# Designing a nanobody against an ArnR1-like winged helix-turn-helix protein

Target, an ArnR1-like winged helix-turn-helix domain-containing protein (possibly just one domain of it): MDKQKVIIYQGRTSPFSPTCIEIMDYFLSYPDLYHTAMTVSLYLEKSSDSVKNCMNLLLKNSYLTKKLDSGHVYFITKENMEFWATDFKNHILNQHEIEKAKFS

Starting binder, a 123-residue nanobody: QVQLVESGGGLVQAGGSLRLSCAASGSIGSFIYLGWYRQAPGKERELVAAILIDGRLIYADSVKGRFTISRDNAKNTVYLQMNSLKPEDTAVYYCNFELPGTRSSGRGPGDYWGKGTPVTVSS

The target site considered here includes helical residues such as Tyr26, Met38, Thr39, Leu42 and Tyr43, the loop from Tyr30 to Thr36, and strand residues Val73 and Phe75. All structures and binding changes are computational predictions, not experimental observations.

Each step changes the incumbent, the best nanobody so far. The first incumbent is the starting design, which the model cannot place reliably on the target. Numbering is sequential along each chain rather than by an antibody scheme, and CDR1, CDR2 and CDR3 are the nanobody's binding loops.

## Step 1: Any binding penalty from Ile32 to Val, Arg103 to Gly and Ser104 to Glu?

Prediction: Yes, a penalty. CDR1 loses a methyl group, while CDR3 sheds a positive charge and gains a negative one. Neither design has a dependable placement, so contacts cannot explain the result.

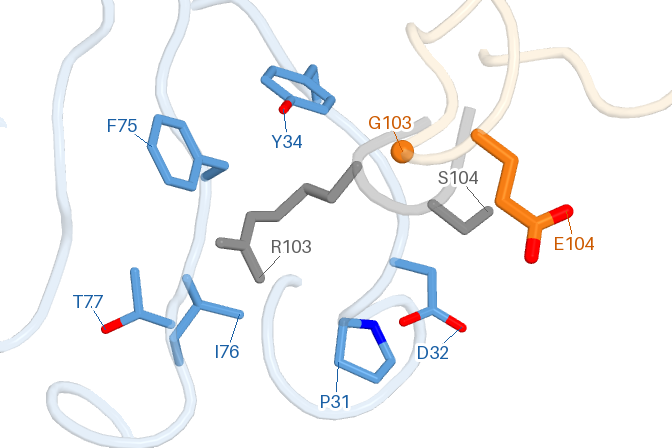
Arg103 to Gly and Ser104 to Glu with target Asp32, Tyr34 and Phe75, showing old side chains in gray, new ones in orange and target residues in blue. Throughout, dashed lines are the polar contacts of just the one model drawn; the text follows the consensus of the predictions, so the two can differ.

## Step 2: Is binding worse or better with Gly101 to Asn, Ser104 to Asn and Pro109 to Arg?

Prediction: Worse. CDR3 trades a flexible glycine, a small serine and a rigid proline for larger polar residues. This could reshape the loop, but its position on the target remains uncertain.

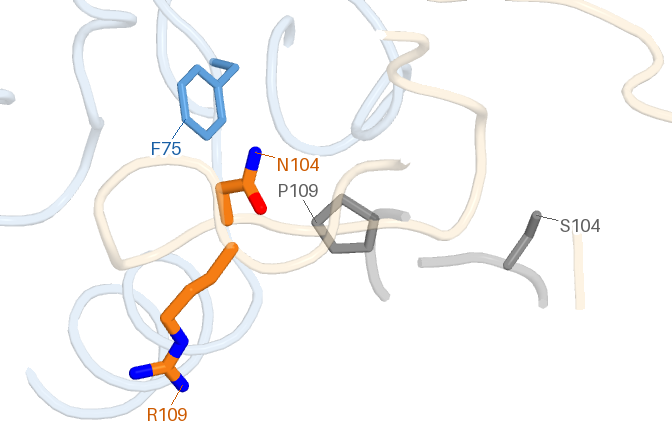
Pro109 to Arg and Ser104 to Asn, with the binders superposed and target Phe75 drawn.

## Step 3: Would Leu52 to Lys, Ile58 to Val and Ser104 to Tyr be a gain or a loss for binding?

Prediction: A loss. CDR2 acquires a charge at one hydrophobic position and shrinks at another, while CDR3 gains a ring. No trustworthy interface emerges to show which change matters.

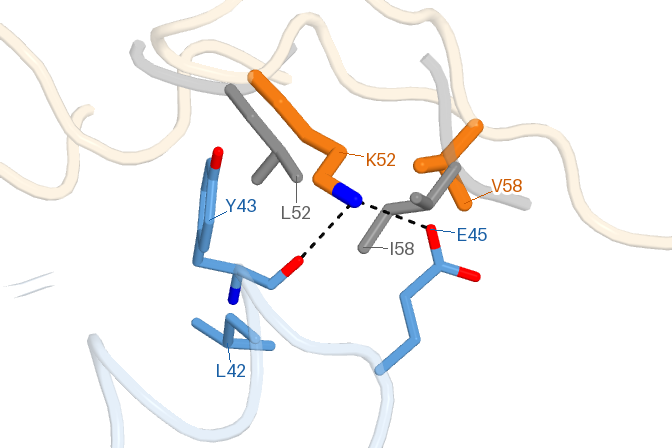
Leu52 to Lys and Ile58 to Val with target Leu42, Tyr43 and Glu45.

## Step 4: What do Ile53 to Val, Asp54 to Pro and Arg107 to Ala do to binding?

Prediction: They impair it. Proline constrains the CDR2 backbone next to a shortened side chain, and CDR3 loses a charge. With the placement unresolved, the cause is unknown.

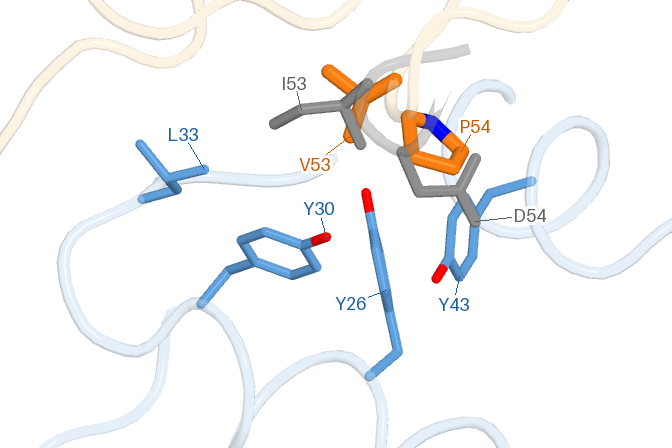
Ile53 to Val and Asp54 to Pro with target Tyr26, Tyr30 and Tyr43.

## Step 5: Any binding penalty from Asp54 to Ser, Ser104 to Asp and Arg107 to Phe?

Prediction: Yes, there is one. A negative charge effectively moves from CDR2 to CDR3, where an aromatic ring also replaces an arginine. There are no reliable contacts to compare.

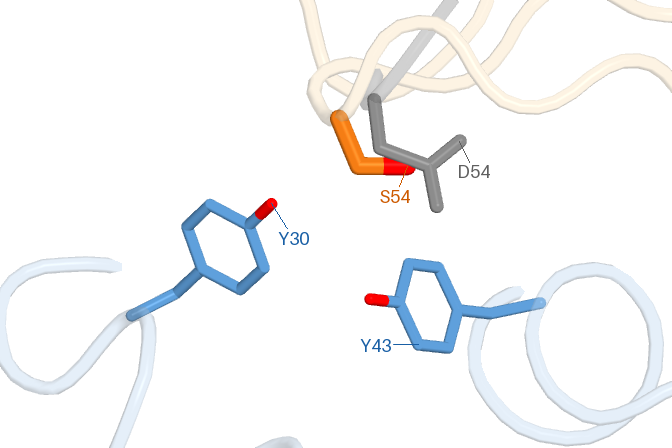
Asp54 to Ser with target Tyr30 and Tyr43.

## Step 6: Is binding worse or better with Asp54 to Leu, Thr102 to Leu and Arg103 to Leu?

Prediction: Worse. Leucines make CDR2 and CDR3 more hydrophobic at the cost of hydrogen-bonding groups. The added nonpolar surface does not settle where the nanobody sits.

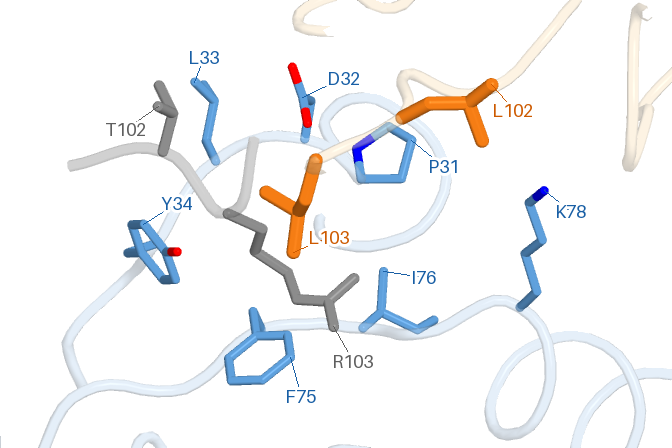
Arg103 to Leu and Thr102 to Leu with target Asp32, Leu33, Tyr34 and Phe75.

## Step 7: Would Ile58 to Pro, Thr102 to Gly and Ser104 to Tyr be a gain or a loss for binding?

Prediction: A loss. Proline restricts CDR2, while glycine loosens CDR3 near a bulky new tyrosine. The complex is too uncertain to link these effects to the outcome.

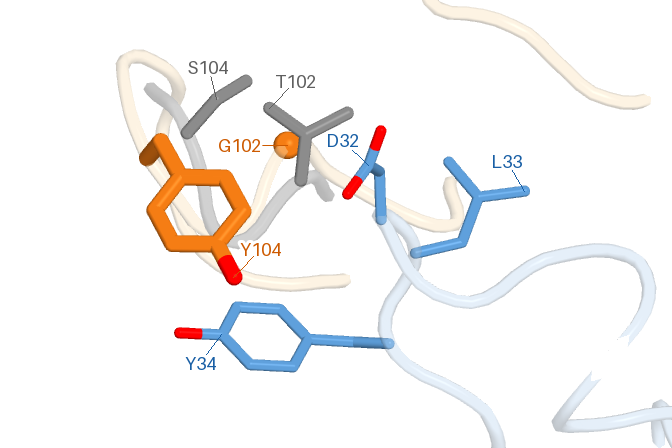
Thr102 to Gly and Ser104 to Tyr with target Asp32, Leu33 and Tyr34.

## Step 8: Briefly, how does binding fare with Gly101 to Asn, Arg103 to Tyr and Arg107 to Tyr?

Prediction: It suffers. CDR3 exchanges its arginines for rings that can both pack and hydrogen-bond, and gives up a glycine. Still no convincing interface forms.

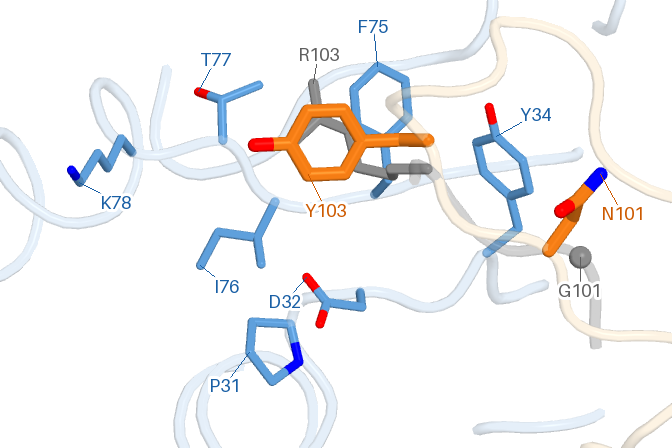
Arg103 to Tyr and Gly101 to Asn with target Asp32, Tyr34 and Phe75.

## Step 9: Any binding penalty from Leu52 to Tyr, Ile53 to Trp and Gly101 to Asn?

Prediction: Yes, a penalty. CDR2 gains large neighboring rings. Asn101 in CDR3 recurs from steps 2 and 8, but it always comes with other changes, and no firm contacts implicate it.

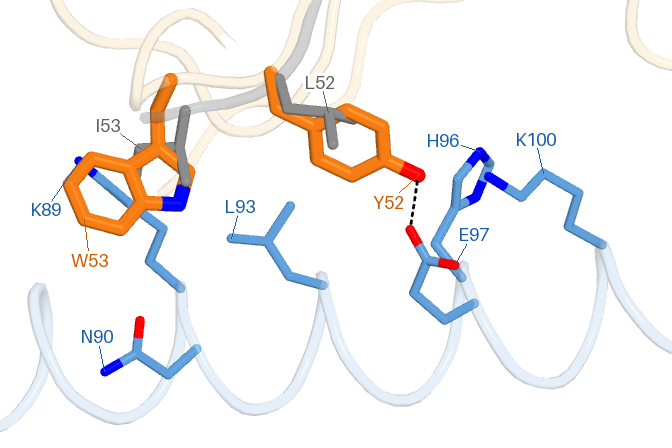
Ile53 to Trp and Leu52 to Tyr, with the binders superposed and target Asn90, Leu93 and Glu97 drawn.

## Step 10: Is binding worse or better with Asp54 to Tyr, Arg56 to Gly and Pro100 to Ile?

Prediction: Worse. CDR2 loses a negative and a positive side chain, and CDR3 swaps proline for a branched hydrophobic residue. The placement stays doubtful, leaving the decline unexplained.

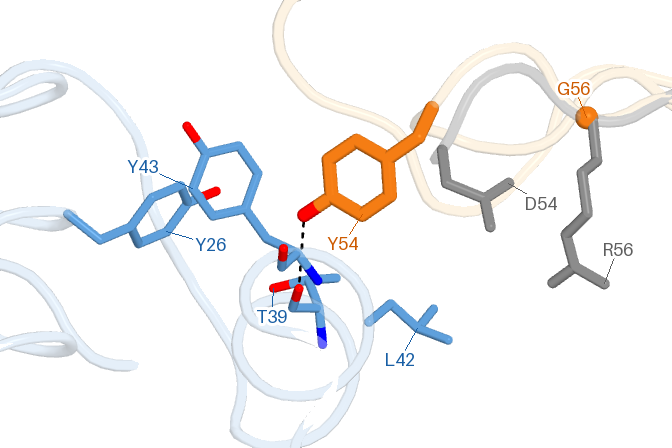
Asp54 to Tyr and Arg56 to Gly, with the binders superposed and target Tyr26, Leu42 and Tyr43 drawn.

## Step 11: Would Ile53 to Arg, Gly101 to Tyr and Pro109 to Glu be a gain or a loss for binding?

Prediction: A loss. Charges replace nonpolar residues in CDR2 and CDR3, and a ring replaces glycine. Contacts again offer no guide, and the starting design remains the incumbent.

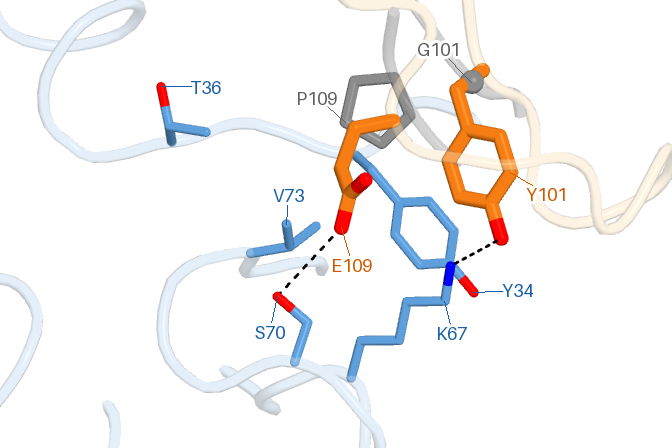
Gly101 to Tyr and Pro109 to Glu with target Tyr34, Thr36 and Val73.

## Step 12: What do Gly29 to Ser, Tyr33 to His and Glu98 to Gln do to binding?

Prediction: They improve it greatly, and all three carry forward into a new incumbent.

The nanobody now has a well-defined position. His33 in CDR1 rests against target Thr39 and Leu42, and Gln98 in CDR3 lies against target Met38. Ser29 in CDR1 makes no lasting contact.

Histidine's smaller ring may fit against this helix more easily than tyrosine's. Glutamine keeps glutamate's shape without its charge, which may suit a nonpolar neighbor like methionine. Both explanations are inferences, since the changes arrive together.

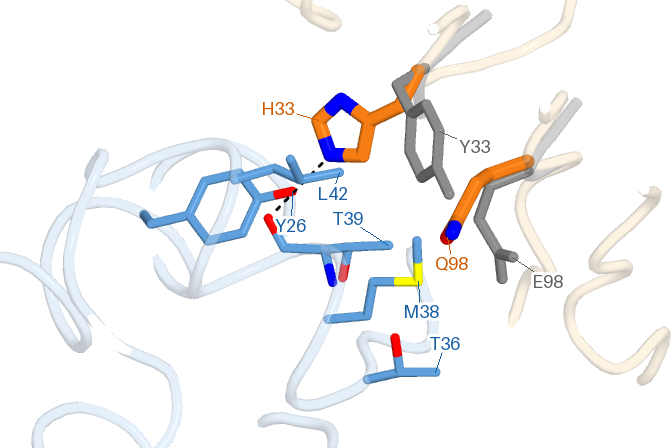
Tyr33 to His and Glu98 to Gln with target Met38, Thr39 and Leu42.

## Step 13: Any binding penalty from Phe31 to Ile, Gly55 to Asp and Leu99 to Ile?

Prediction: None to speak of, and no bonus either. The incumbent stays.

These positions, in CDR1, CDR2 and CDR3 respectively, make no persistent target contact before or after. That probably explains why even a new charge at 55 is tolerated.

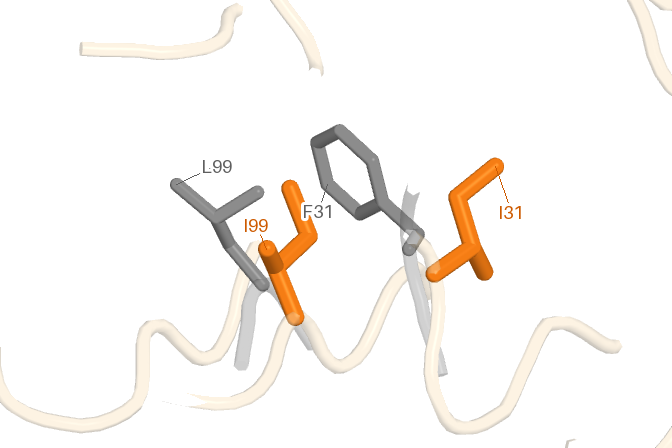
Phe31 to Ile and Leu99 to Ile, with no target residue near enough to draw.

## Step 14: Is binding worse or better with Ile32 to Ala, Leu52 to Pro and Pro100 to Leu?

Prediction: Much better. This variant becomes the incumbent, keeping all three changes.

In CDR3, Pro100 only grazes target Leu33, whereas Leu100 nestles against both that leucine and target Thr39. The other changes give up contacts. Ala32 in CDR1 loses the isoleucine's hold on target Thr39, and Pro52 in CDR2 leaves target Leu42 and just brushes target Tyr43.

Unchanged binder residues gain packing: Phe31 with target Leu33, His33 with target Tyr43, and Ala50 with target Leu42. Smaller side chains at 32 and 52 may let the nanobody settle closer while Leu100 covers a largely nonpolar patch, though no change is tested alone.

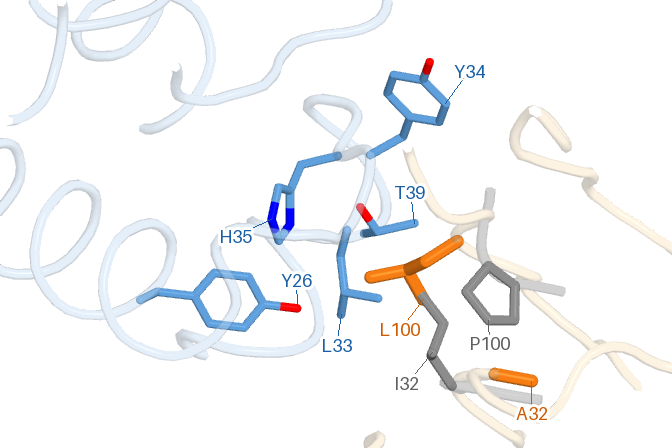
Pro100 to Leu and Ile32 to Ala with target Tyr26, Leu33 and Thr39.

## Step 15: Would Ile53 to Leu, Ser104 to Leu and Pro109 to Ser be a gain or a loss for binding?

Prediction: A large loss, so the incumbent stands.

In the incumbent, Ile53 in CDR2 sits among target Tyr26, Tyr30 and Tyr43. In CDR3, Ser104 hydrogen-bonds to target Asp32 through both backbone and side chain, and Pro109 lies against target Tyr34, Thr36 and Val73.

The variant can no longer be placed reliably. Leucine lacks serine's hydroxyl, serine lacks proline's rigid nonpolar ring, and Leu53 branches differently from isoleucine. Any of these could contribute.

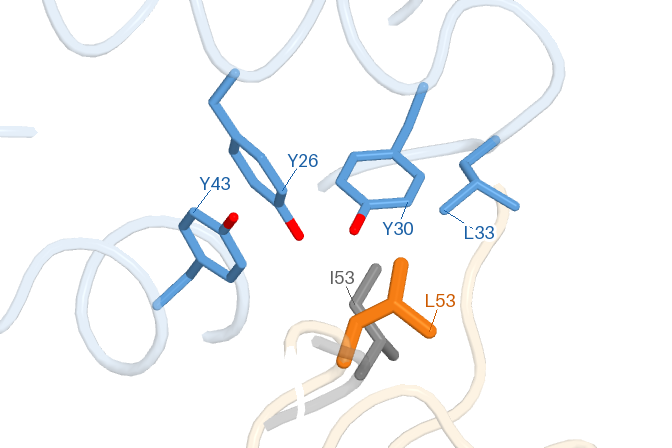
Ile53 to Leu, with the binders superposed and target Tyr26, Tyr30 and Tyr43 drawn.

## Step 16: Briefly, how does binding fare with Ile58 to Val, Gln98 to Glu and Leu100 to Pro?

Prediction: It suffers badly, and the changes are dropped.

Positions 98 and 100 revert to their starting residues. Glu98 keeps glutamine's contacts with target Met38 and Thr39, but brings a charge to them. Pro100 retains target Leu33 and loses target Thr39. Val58 in CDR2 touches target Glu45, as isoleucine does.

Binder Pro52 packs more fully against target Tyr43, yet binder His33 loses a hydrogen bond to the backbone of target Thr39. A poorer fit around that threonine and a partly buried charge are both plausible causes.

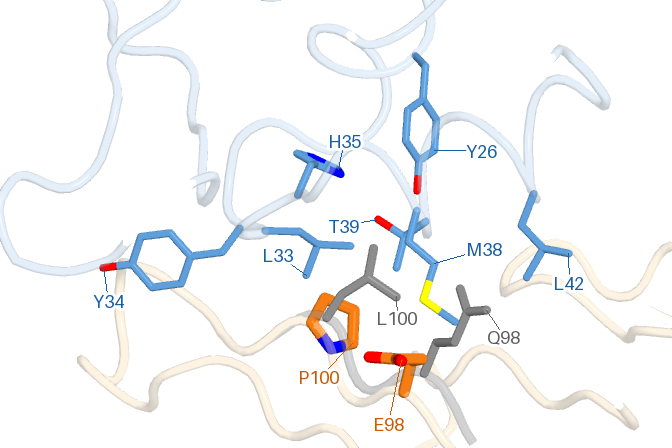
Leu100 to Pro and Gln98 to Glu with target Leu33, Met38 and Thr39.

## Step 17: Any binding penalty from Ala50 to Gly, Pro52 to Gln and Asp54 to Ser?

Prediction: Yes, a heavy one. The incumbent remains.

All three changes fall in CDR2. Beforehand, Ala50 touches target Leu42, Pro52 skims target Tyr43, and Asp54 both packs against and hydrogen-bonds to that tyrosine. Afterward, the nanobody's position is uncertain.

Glycine removes the alanine's methyl group, glutamine adds bulk and backbone freedom, and serine may be too short to replace aspartate's bond. Their separate shares are unknown.

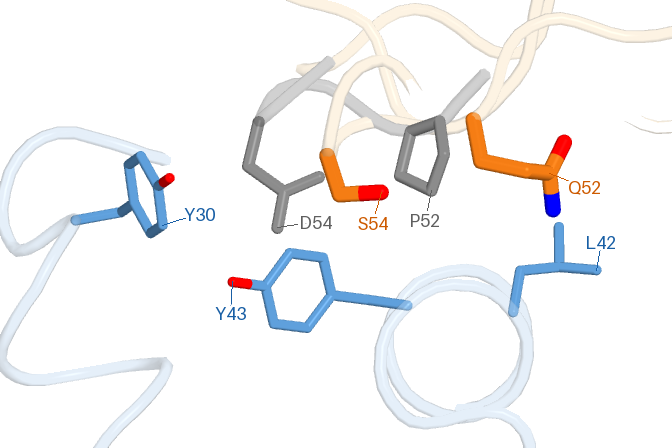
Asp54 to Ser and Pro52 to Gln with target Tyr30, Leu42 and Tyr43.

## Step 18: Is binding worse or better with Phe31 to Ser, Ile58 to Val and Leu100 to Tyr?

Prediction: Much worse, and the incumbent is kept.

Tyr100 preserves leucine's contacts with target Leu33 and Thr39 and adds a hydrogen bond to target Tyr26. Val58 still meets target Glu45. However, Ser31 loses phenylalanine's packing against target Leu33, and binder His33 loses its bond to the backbone of target Thr39 and its packing against target Thr39 and Tyr43.

The larger ring at 100 may displace His33, or CDR1 may shift without Phe31. Val58, also present in step 16, cannot be ruled out.

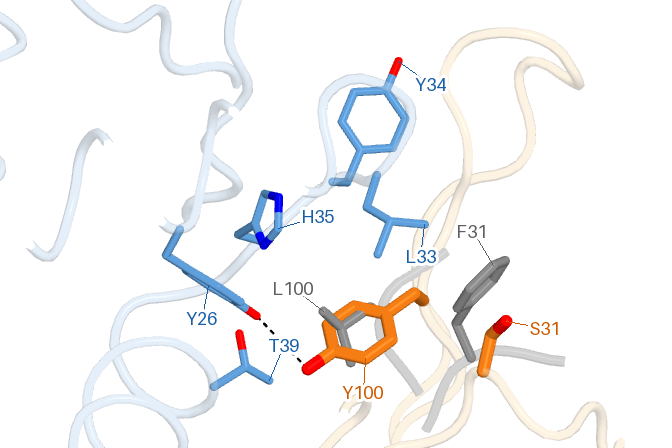
Leu100 to Tyr and Phe31 to Ser with target Tyr26, Leu33 and Thr39.

## The best design overall

The step 14 design carries Gly29 to Ser, Ile32 to Ala, Tyr33 to His, Leu52 to Pro, Glu98 to Gln and Pro100 to Leu. It is predicted to bind far better than the start, through a confidently modelled interface.

Final sequence: QVQLVESGGGLVQAGGSLRLSCAASGSISSFAHLGWYRQAPGKERELVAAIPIDGRLIYADSVKGRFTISRDNAKNTVYLQMNSLKPEDTAVYYCNFQLLGTRSSGRGPGDYWGKGTPVTVSS

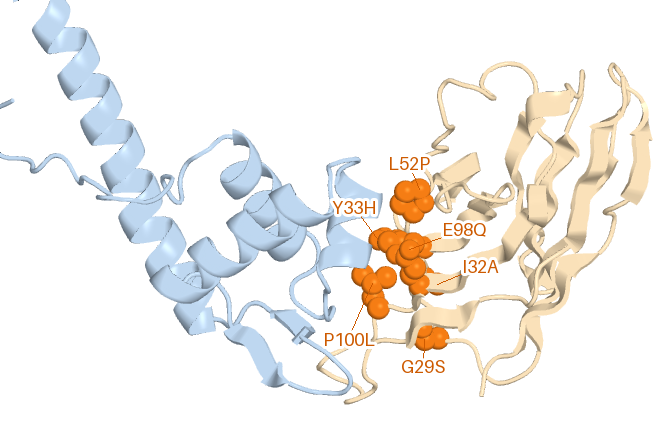
The whole final complex, with the target in pale blue, the binder in pale orange and side chains that differ from the start as orange spheres.

## What this target wants from a binder

Because changes come in groups, the predictions support combinations more firmly than single residues. Around target Leu33, Met38 and Thr39, they favor a compact hydrogen-bonding ring at binder position 33 (His), a neutral side chain at 98 (Gln), an aliphatic one at 100 (Leu) and a hydrophobic one at 31 (Phe), with small residues at 32 and 52.

Around target Leu42 and the tyrosines, the favored binder has nonpolar Leu47 in the framework, plus Ala50 and Ile53. Its Asp54 hydrogen-bonds to target Tyr43. Its Arg56 bonds to that tyrosine's backbone and forms a salt bridge with target Glu45, which binder Ile58 also touches.

Along the target loop, the predictions favor keeping the CDR3 stretch intact. Binder Gly101 and Arg103 make backbone hydrogen bonds with target Tyr34 and Asp32, respectively, and Arg103 also reaches target Phe75 and the backbone of target Ile76. Binder Ser104 offers target Asp32 a hydroxyl, and binder Pro109 supplies nonpolar packing.

The predictions disfavor combinations that put a charge at 98, proline or tyrosine at 100, or valine at 58, and those that strip hydrogen-bonding groups from 54 or 104. Above all, they favor keeping binder His33 seated against the target helix, since gaining a bond elsewhere need not make up for unsettling it.